Client: How does a small protein grip a surface that mixes greasy leucines with charged arginines and lysines? That is the problem at this site on a hemerythrin-like domain-containing protein from Hydrotalea.

Target: MPIKRSEAMQPLSRQHHNALLFCLLLKKGIAKKADNSVMKDFCISFWENDLMHHFQLEEDLLYSLGNTYPVLQSGLLQMKDEHTALQQYMNQIKIHVTYAILTEYVNLLEKHVRFEERILFPHIENTINSNILQQIGKALVQEEEHNCLQYPIHFWE

Starting minibinder: RSEPLSFSDLQRATQRFWDRVEELFDDEDLKDEIAEDFVDTFIDFYYGTDDEDVSLDDIFEDAFDEVIDRYQ

Consultant: It needs to cover the hydrophobic side chains while leaving the charges with partners or water. Every structure and verdict here comes from computation, not measurement.

Client: In each round, the substituted residues are the binder's and their partners are the target's. First come L5->A, F7->T and E22->Q. L5's backbone hydrogen-bonds to H154, F7 nestles among L21, L25, F42, L149 and Y151, and E22 grazes I3. Is weaker binding predicted?

Consultant: Yes, far weaker binding is predicted, with no reliable placement. Threonine probably cannot fill F7's hydrophobic pocket, though the substitutions aren't separated.

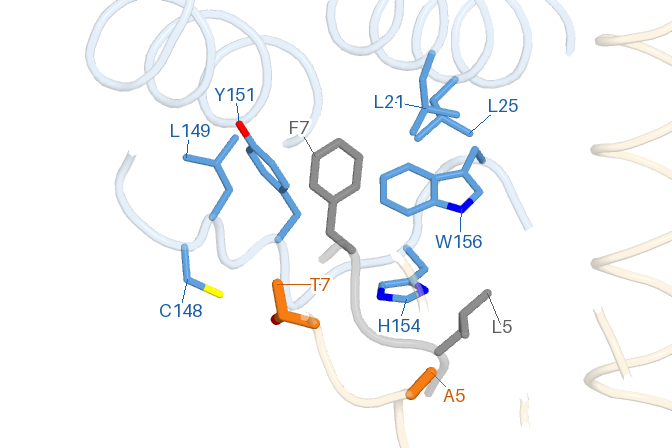
F7->T and L5->A overlaid on the earlier pose near L21, L25 and H154, with old side chains gray, new ones orange and target residues blue. Throughout, dashed lines are the polar contacts of just the one model drawn; the description keeps to bonds found in a majority of the models.

Client: D32 forms salt bridges with R114 and R118. Does D32->E tighten or loosen the modelled complex?

Consultant: It tightens it, and this becomes the parent sequence. E32 keeps the bridges and also rests against L20 and R114, so the extra methylene seems to add packing without sacrificing charge.

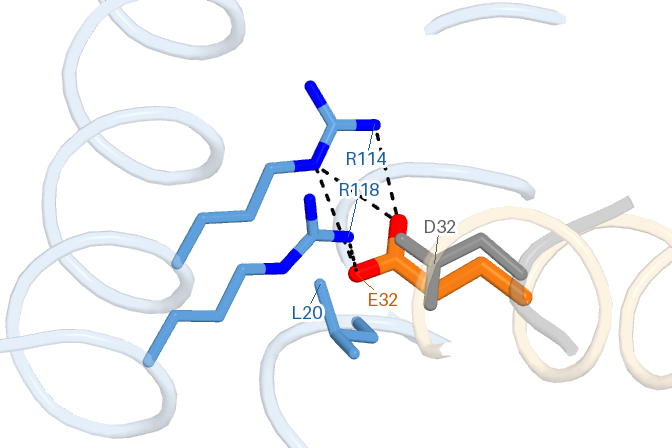
D32->E beside target L20, R114 and R118.

Client: Next are F7->D, S8->H and Q11->Y. F7 fills its pocket, S8 brushes C148 and L149, and Q11 meets N18 and L21. Is the prediction better, worse or a tie?

Consultant: Much worse, without a dependable pose. Burying a charge in F7's pocket is a likely cost, but the others may contribute.

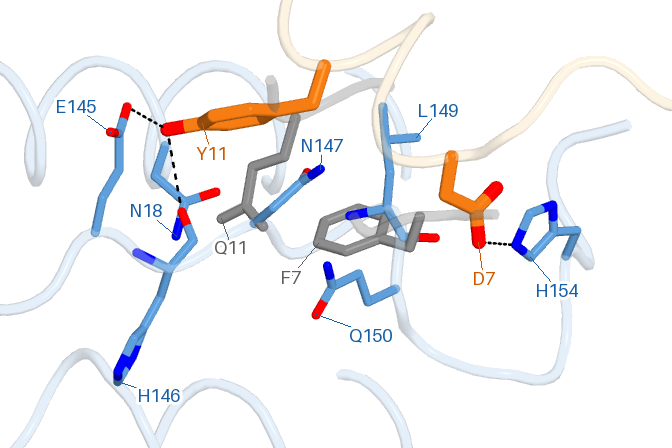
F7->D and Q11->Y with target N18, L149 and H154.

Client: Take Q15->L, E28->P and I34->M. Q15 lies against R14 and hydrogen-bonds to its backbone, E28 touches I3 and R118, and I34 has no lasting partner. Is this variant expected to bind less well than the parent sequence?

Consultant: No, better binding is expected, and all three join the parent sequence. L15 lies against R14 and N18, P28 touches R118, and M34 stays clear. Leucine's packing may outweigh the lost hydrogen bond, and proline may steady the start of the second helix, but neither is isolated.

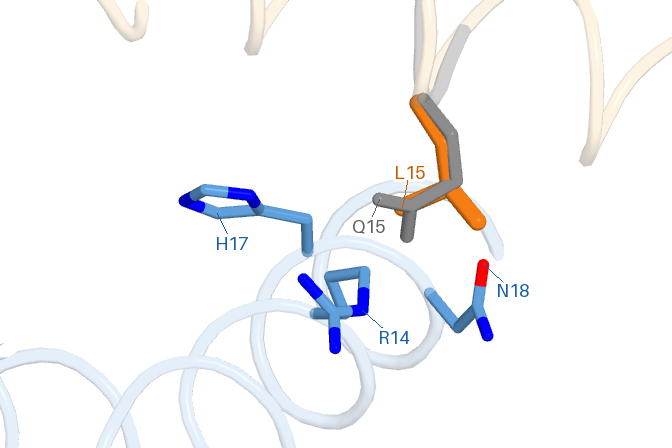
Q15->L beside target R14, H17 and N18.

Client: E3, K31 and D37 make no regular target contact. Do E3->S, K31->L and D37->A tighten or loosen the model?

Consultant: Neither, so the parent sequence stays. The replacements also miss the target, and a new hydrogen bond from binder E22 to target H17 brings no evident gain.

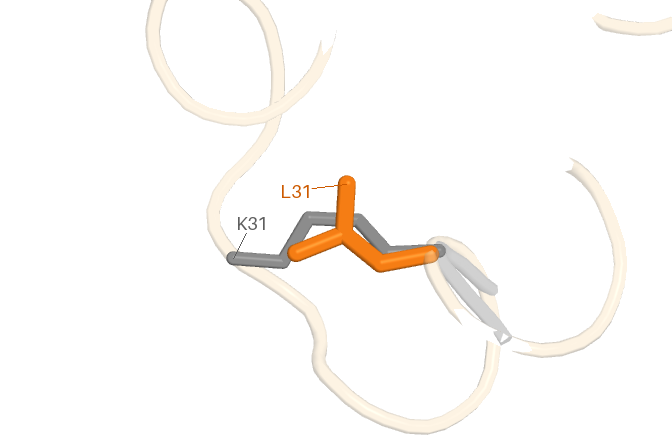
K31->L, with no target residue close enough to draw.

Client: P4 grazes H154, L10 leans on L21, and I43 has no steady partner. What is the predicted verdict on P4->A, L10->E and I43->L?

Consultant: Far worse, with no trustworthy arrangement. Glutamate beside the target's leucines is a plausible cause, though it isn't tested alone.

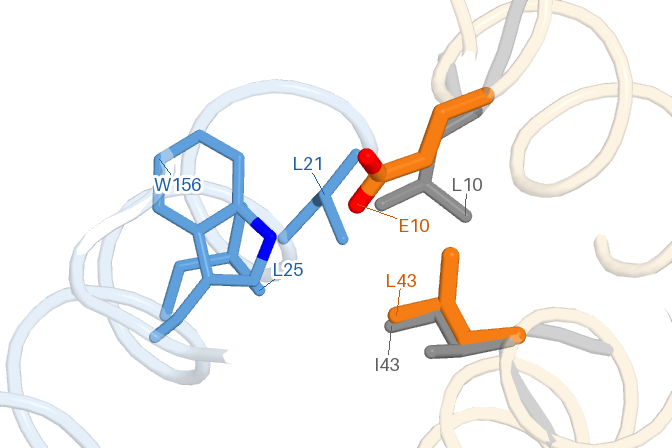
L10->E and I43->L overlaid on the earlier pose near target L21, L25 and W156.

Client: Q11 rests on L21. Is weaker binding predicted with Q11->M?

Consultant: Yes, much weaker binding is predicted, and the placement becomes uncertain. The contacts don't explain this, since methionine should suit a leucine neighbor.

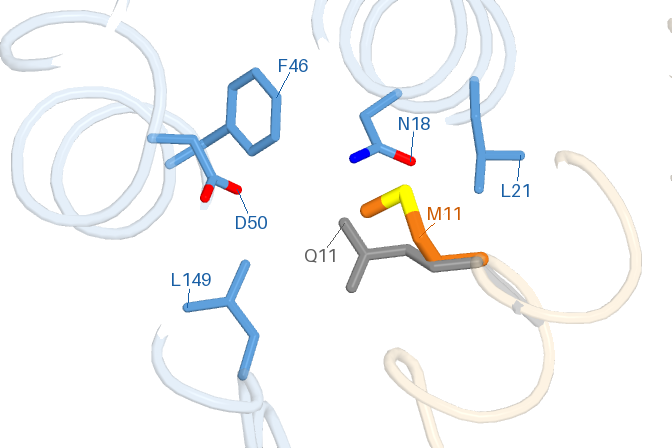
Q11->M overlaid on the earlier pose near target N18, L21 and F46.

Client: Consider L15->Y, D40->Q and I43->V. L15 touches R14 and N18, D40 pairs with K28, and I43 lacks a partner. Is the computed complex tighter or looser?

Consultant: Looser. Y15 meets H146 instead, Q40 only hydrogen-bonds to K28, and V43 stays clear. Either the displaced packing or the lost salt bridge could be responsible.

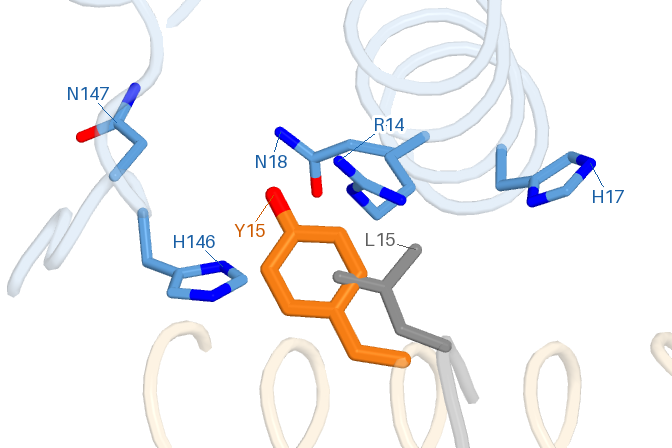
L15->Y with target R14, N18 and H146.

Client: D26 brushes P2, D29 pairs with R118, and V39 sits against L21 and L24. Are D26->E, D29->E and V39->T predicted to be better, worse or a tie?

Consultant: Worse. E26 skims I3, E29 only grazes R118, and T39 keeps L24 but loses L21. A hydroxyl may suit that leucine patch poorly, though the blame could be shared.

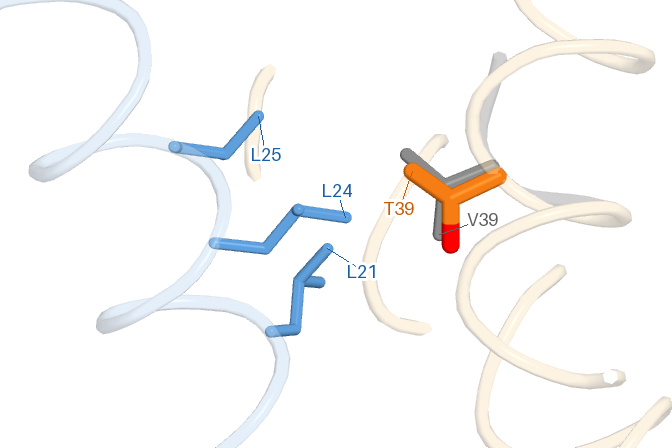
V39->T beside target L21, L24 and L25.

Client: D53 lies in a loop without steady target contact. Is D53->N expected to weaken binding?

Consultant: No, comparable binding is expected. N53 is equally detached, so this charge appears dispensable.

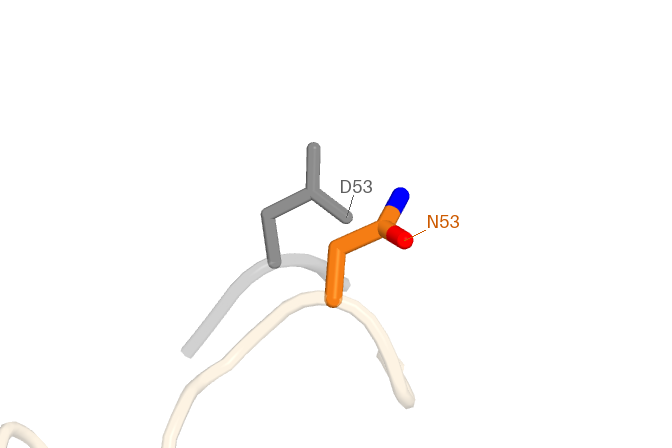
D53->N, with no target residue within drawing range.

Client: P4, E22 and D26 lightly touch H154, H17 and P2, respectively. Do P4->K, E22->Q and D26->E tighten or loosen the model?

Consultant: Neither. K4 loses contact, Q22 hydrogen-bonds to target Q10, and E26 brushes M1. These look like tolerant edge positions.

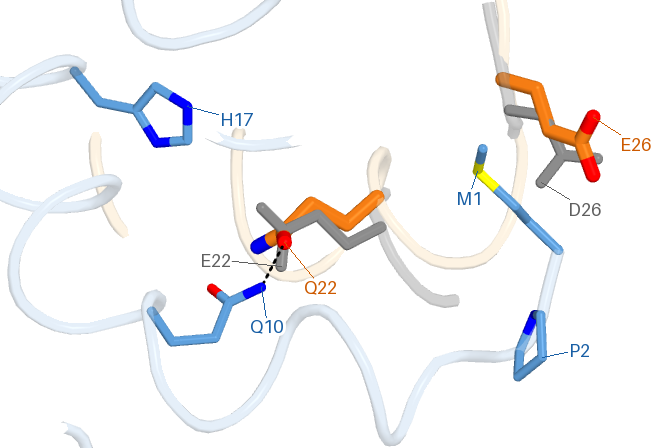
E22->Q and D26->E near target M1, P2, Q10 and H17.

Client: L5 skims H154 and E157, W18 covers H17 and L20, and V39 meets L21 and L24. How do L5->T, W18->Q and V39->N rate in the prediction?

Consultant: Far worse, with no convincing pose. All three become more polar, which probably strips hydrophobic cover from the target's helix.

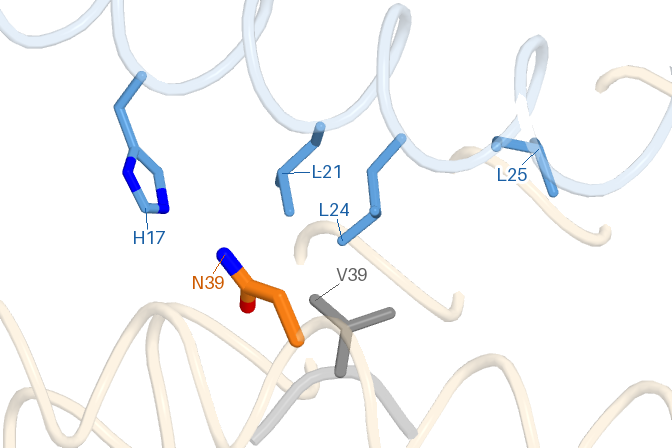
V39->N with target H17, L21, L24 and L25.

Client: Now L5->R, E23->K and E32->Q. L5 grazes H154 and E157, E23 grazes K4, and E32 touches L20 and bridges R114 and R118. Is weaker binding expected?

Consultant: Yes, far weaker binding is expected, and no reliable complex emerges. Each makes the binder more positive, which may be unwelcome at a site bearing arginines and lysines.

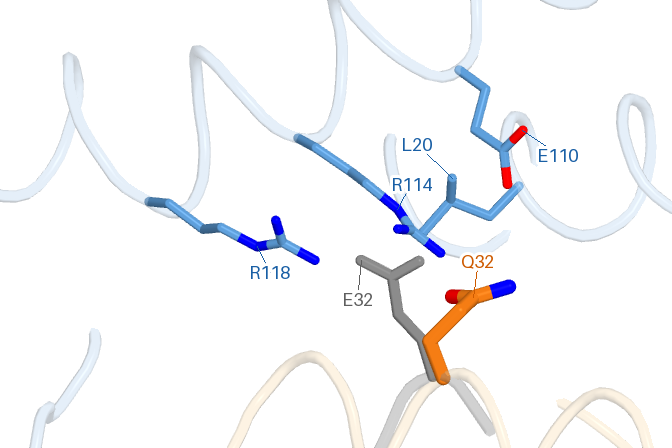
E32->Q with target L20, E110, R114 and R118.

Client: Does E23->K alone, at that light contact with K4, tighten or loosen the computed complex?

Consultant: Neither. K23 has no stable partner, so this charge reversal alone doesn't account for the previous loss.

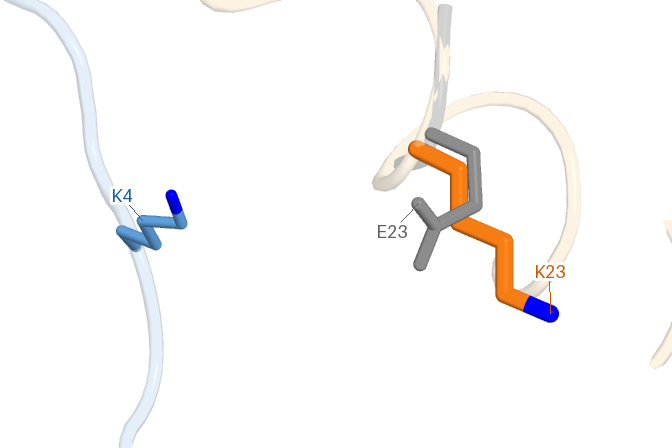
E23->K near target K4.

Client: P4 only just reaches H154. Is P4->Y predicted to be better, worse or a tie?

Consultant: A tie. Y4 lies more fully against H154, but extra contact from this loop apparently adds little.

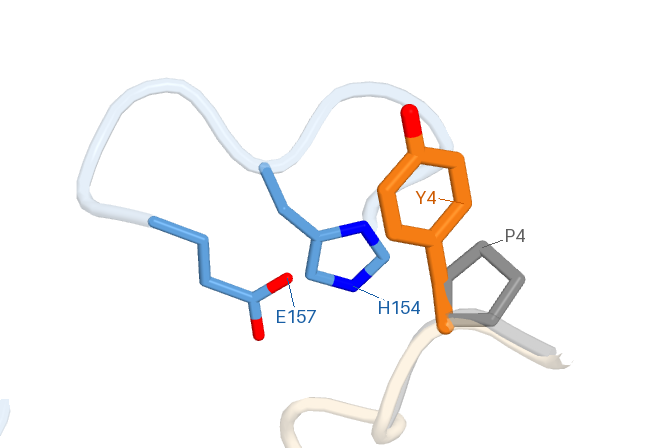
P4->Y near target H154 and E157.

Client: D29 makes a salt bridge with R118. Is weaker binding predicted from D29->E alone?

Consultant: No, similar binding is predicted, although E29 merely brushes R118. That bridge seems optional. With D26->E also tolerated elsewhere, suspicion for the earlier loss shifts toward V39->T.

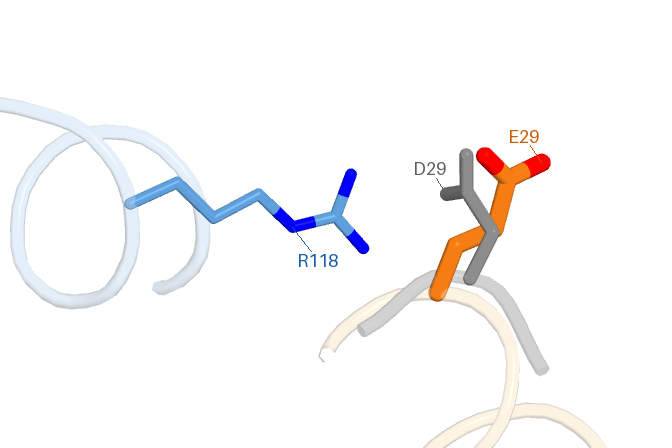
D29->E beside target R118.

Client: F7 contacts L21, L25, F42, L149 and W156, W18 covers H17 and L20, and V39 touches L21 and L24. Do F7->L, W18->Y and V39->A tighten or loosen the model?

Consultant: They loosen it greatly. L7 reaches F42, L149 and Y151 but loses L21, L25 and W156. Y18 keeps only H17, and A39 hardly reaches its leucines. All three shrink, suggesting that size matters alongside hydrophobicity.

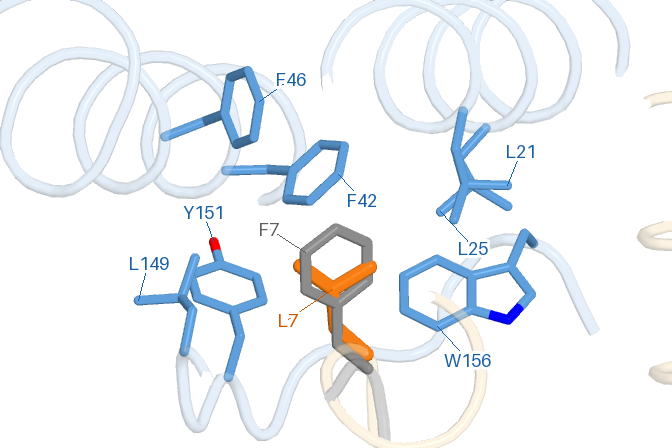
F7->L among target L21, L25, F42, L149 and Y151.

Client: S6 has no regular partner, S8 touches C148, and Q11 touches L21. What is the predicted call on S6->M, S8->N and Q11->M?

Consultant: A tie. M6 meets Q150, N8 keeps C148, and M11 touches N18 and L21. Since Q11->M alone fares so badly, its companions may compensate, or that earlier prediction may be fragile.

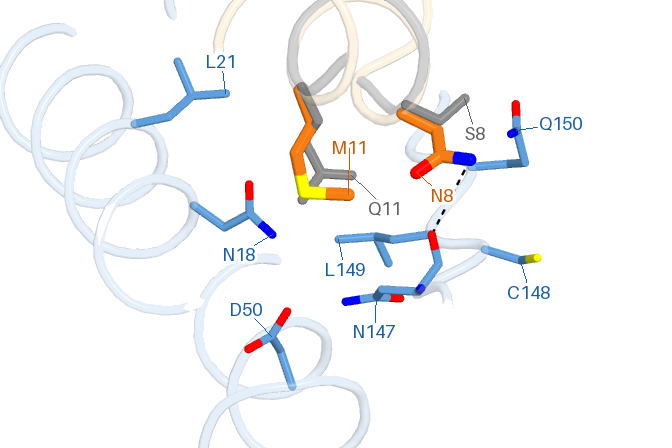
Q11->M and S8->N near target N18, L21 and C148.

Client: E32 touches L20 and bridges R114 and R118, close to the like-charged E110. Is E32->Q alone expected to weaken binding?

Consultant: Yes, weaker binding is expected. Q32 hydrogen-bonds to E110 and R118 but loses the salt bridges and the packing, which apparently outweighs any relief from repulsion. The drop is smaller than when L5->R and E23->K accompany it.

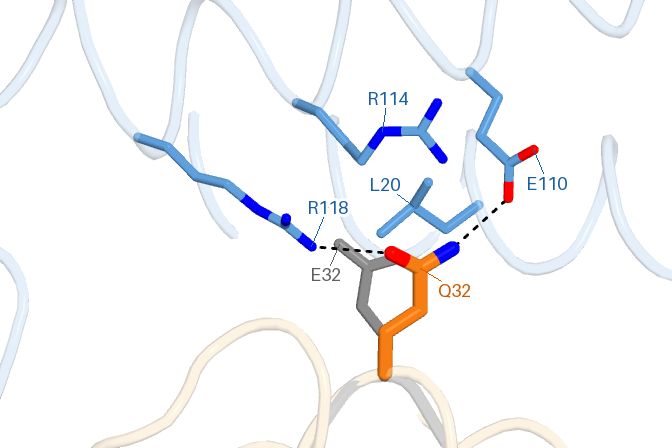
E32->Q beside target E110, R114 and R118.

Client: Which design comes out best overall?

Consultant: The one carrying D32->E, Q15->L, E28->P and I34->M, which has a confidently modelled interface and is predicted to bind better than the start.

Final binder: RSEPLSFSDLQRATLRFWDRVEELFDDPDLKEEMAEDFVDTFIDFYYGTDDEDVSLDDIFEDAFDEVIDRYQ

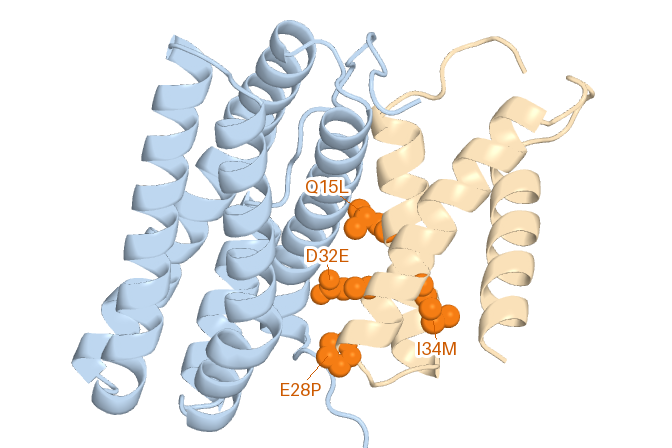
The whole final complex, with the target pale blue, the binder pale orange and side chains that differ from the start as orange spheres.

Client: So what does this target want from a binder?

Consultant: The predictions favor a well-filled hydrophobic center. Binder F7 supplies a large ring for the pocket around target L21, L25 and F42, while binder L10, W18 and V39 cover target H17, L20, L21 and L24. That evidence comes from grouped substitutions, as does the support for binder L15 against target R14 and N18, and binder D40 opposite target K28.

The clearest single preference is at binder position 32, where glutamate, long and negative, beats both aspartate and glutamine beside target R114 and R118. Binder positions 4, 23, 29 and 53 tolerate the changes made to them alone, while Q11 is safest left as it is. The predictions argue against shrinking the hydrophobic residues, making them polar or charged, or neutralizing E32.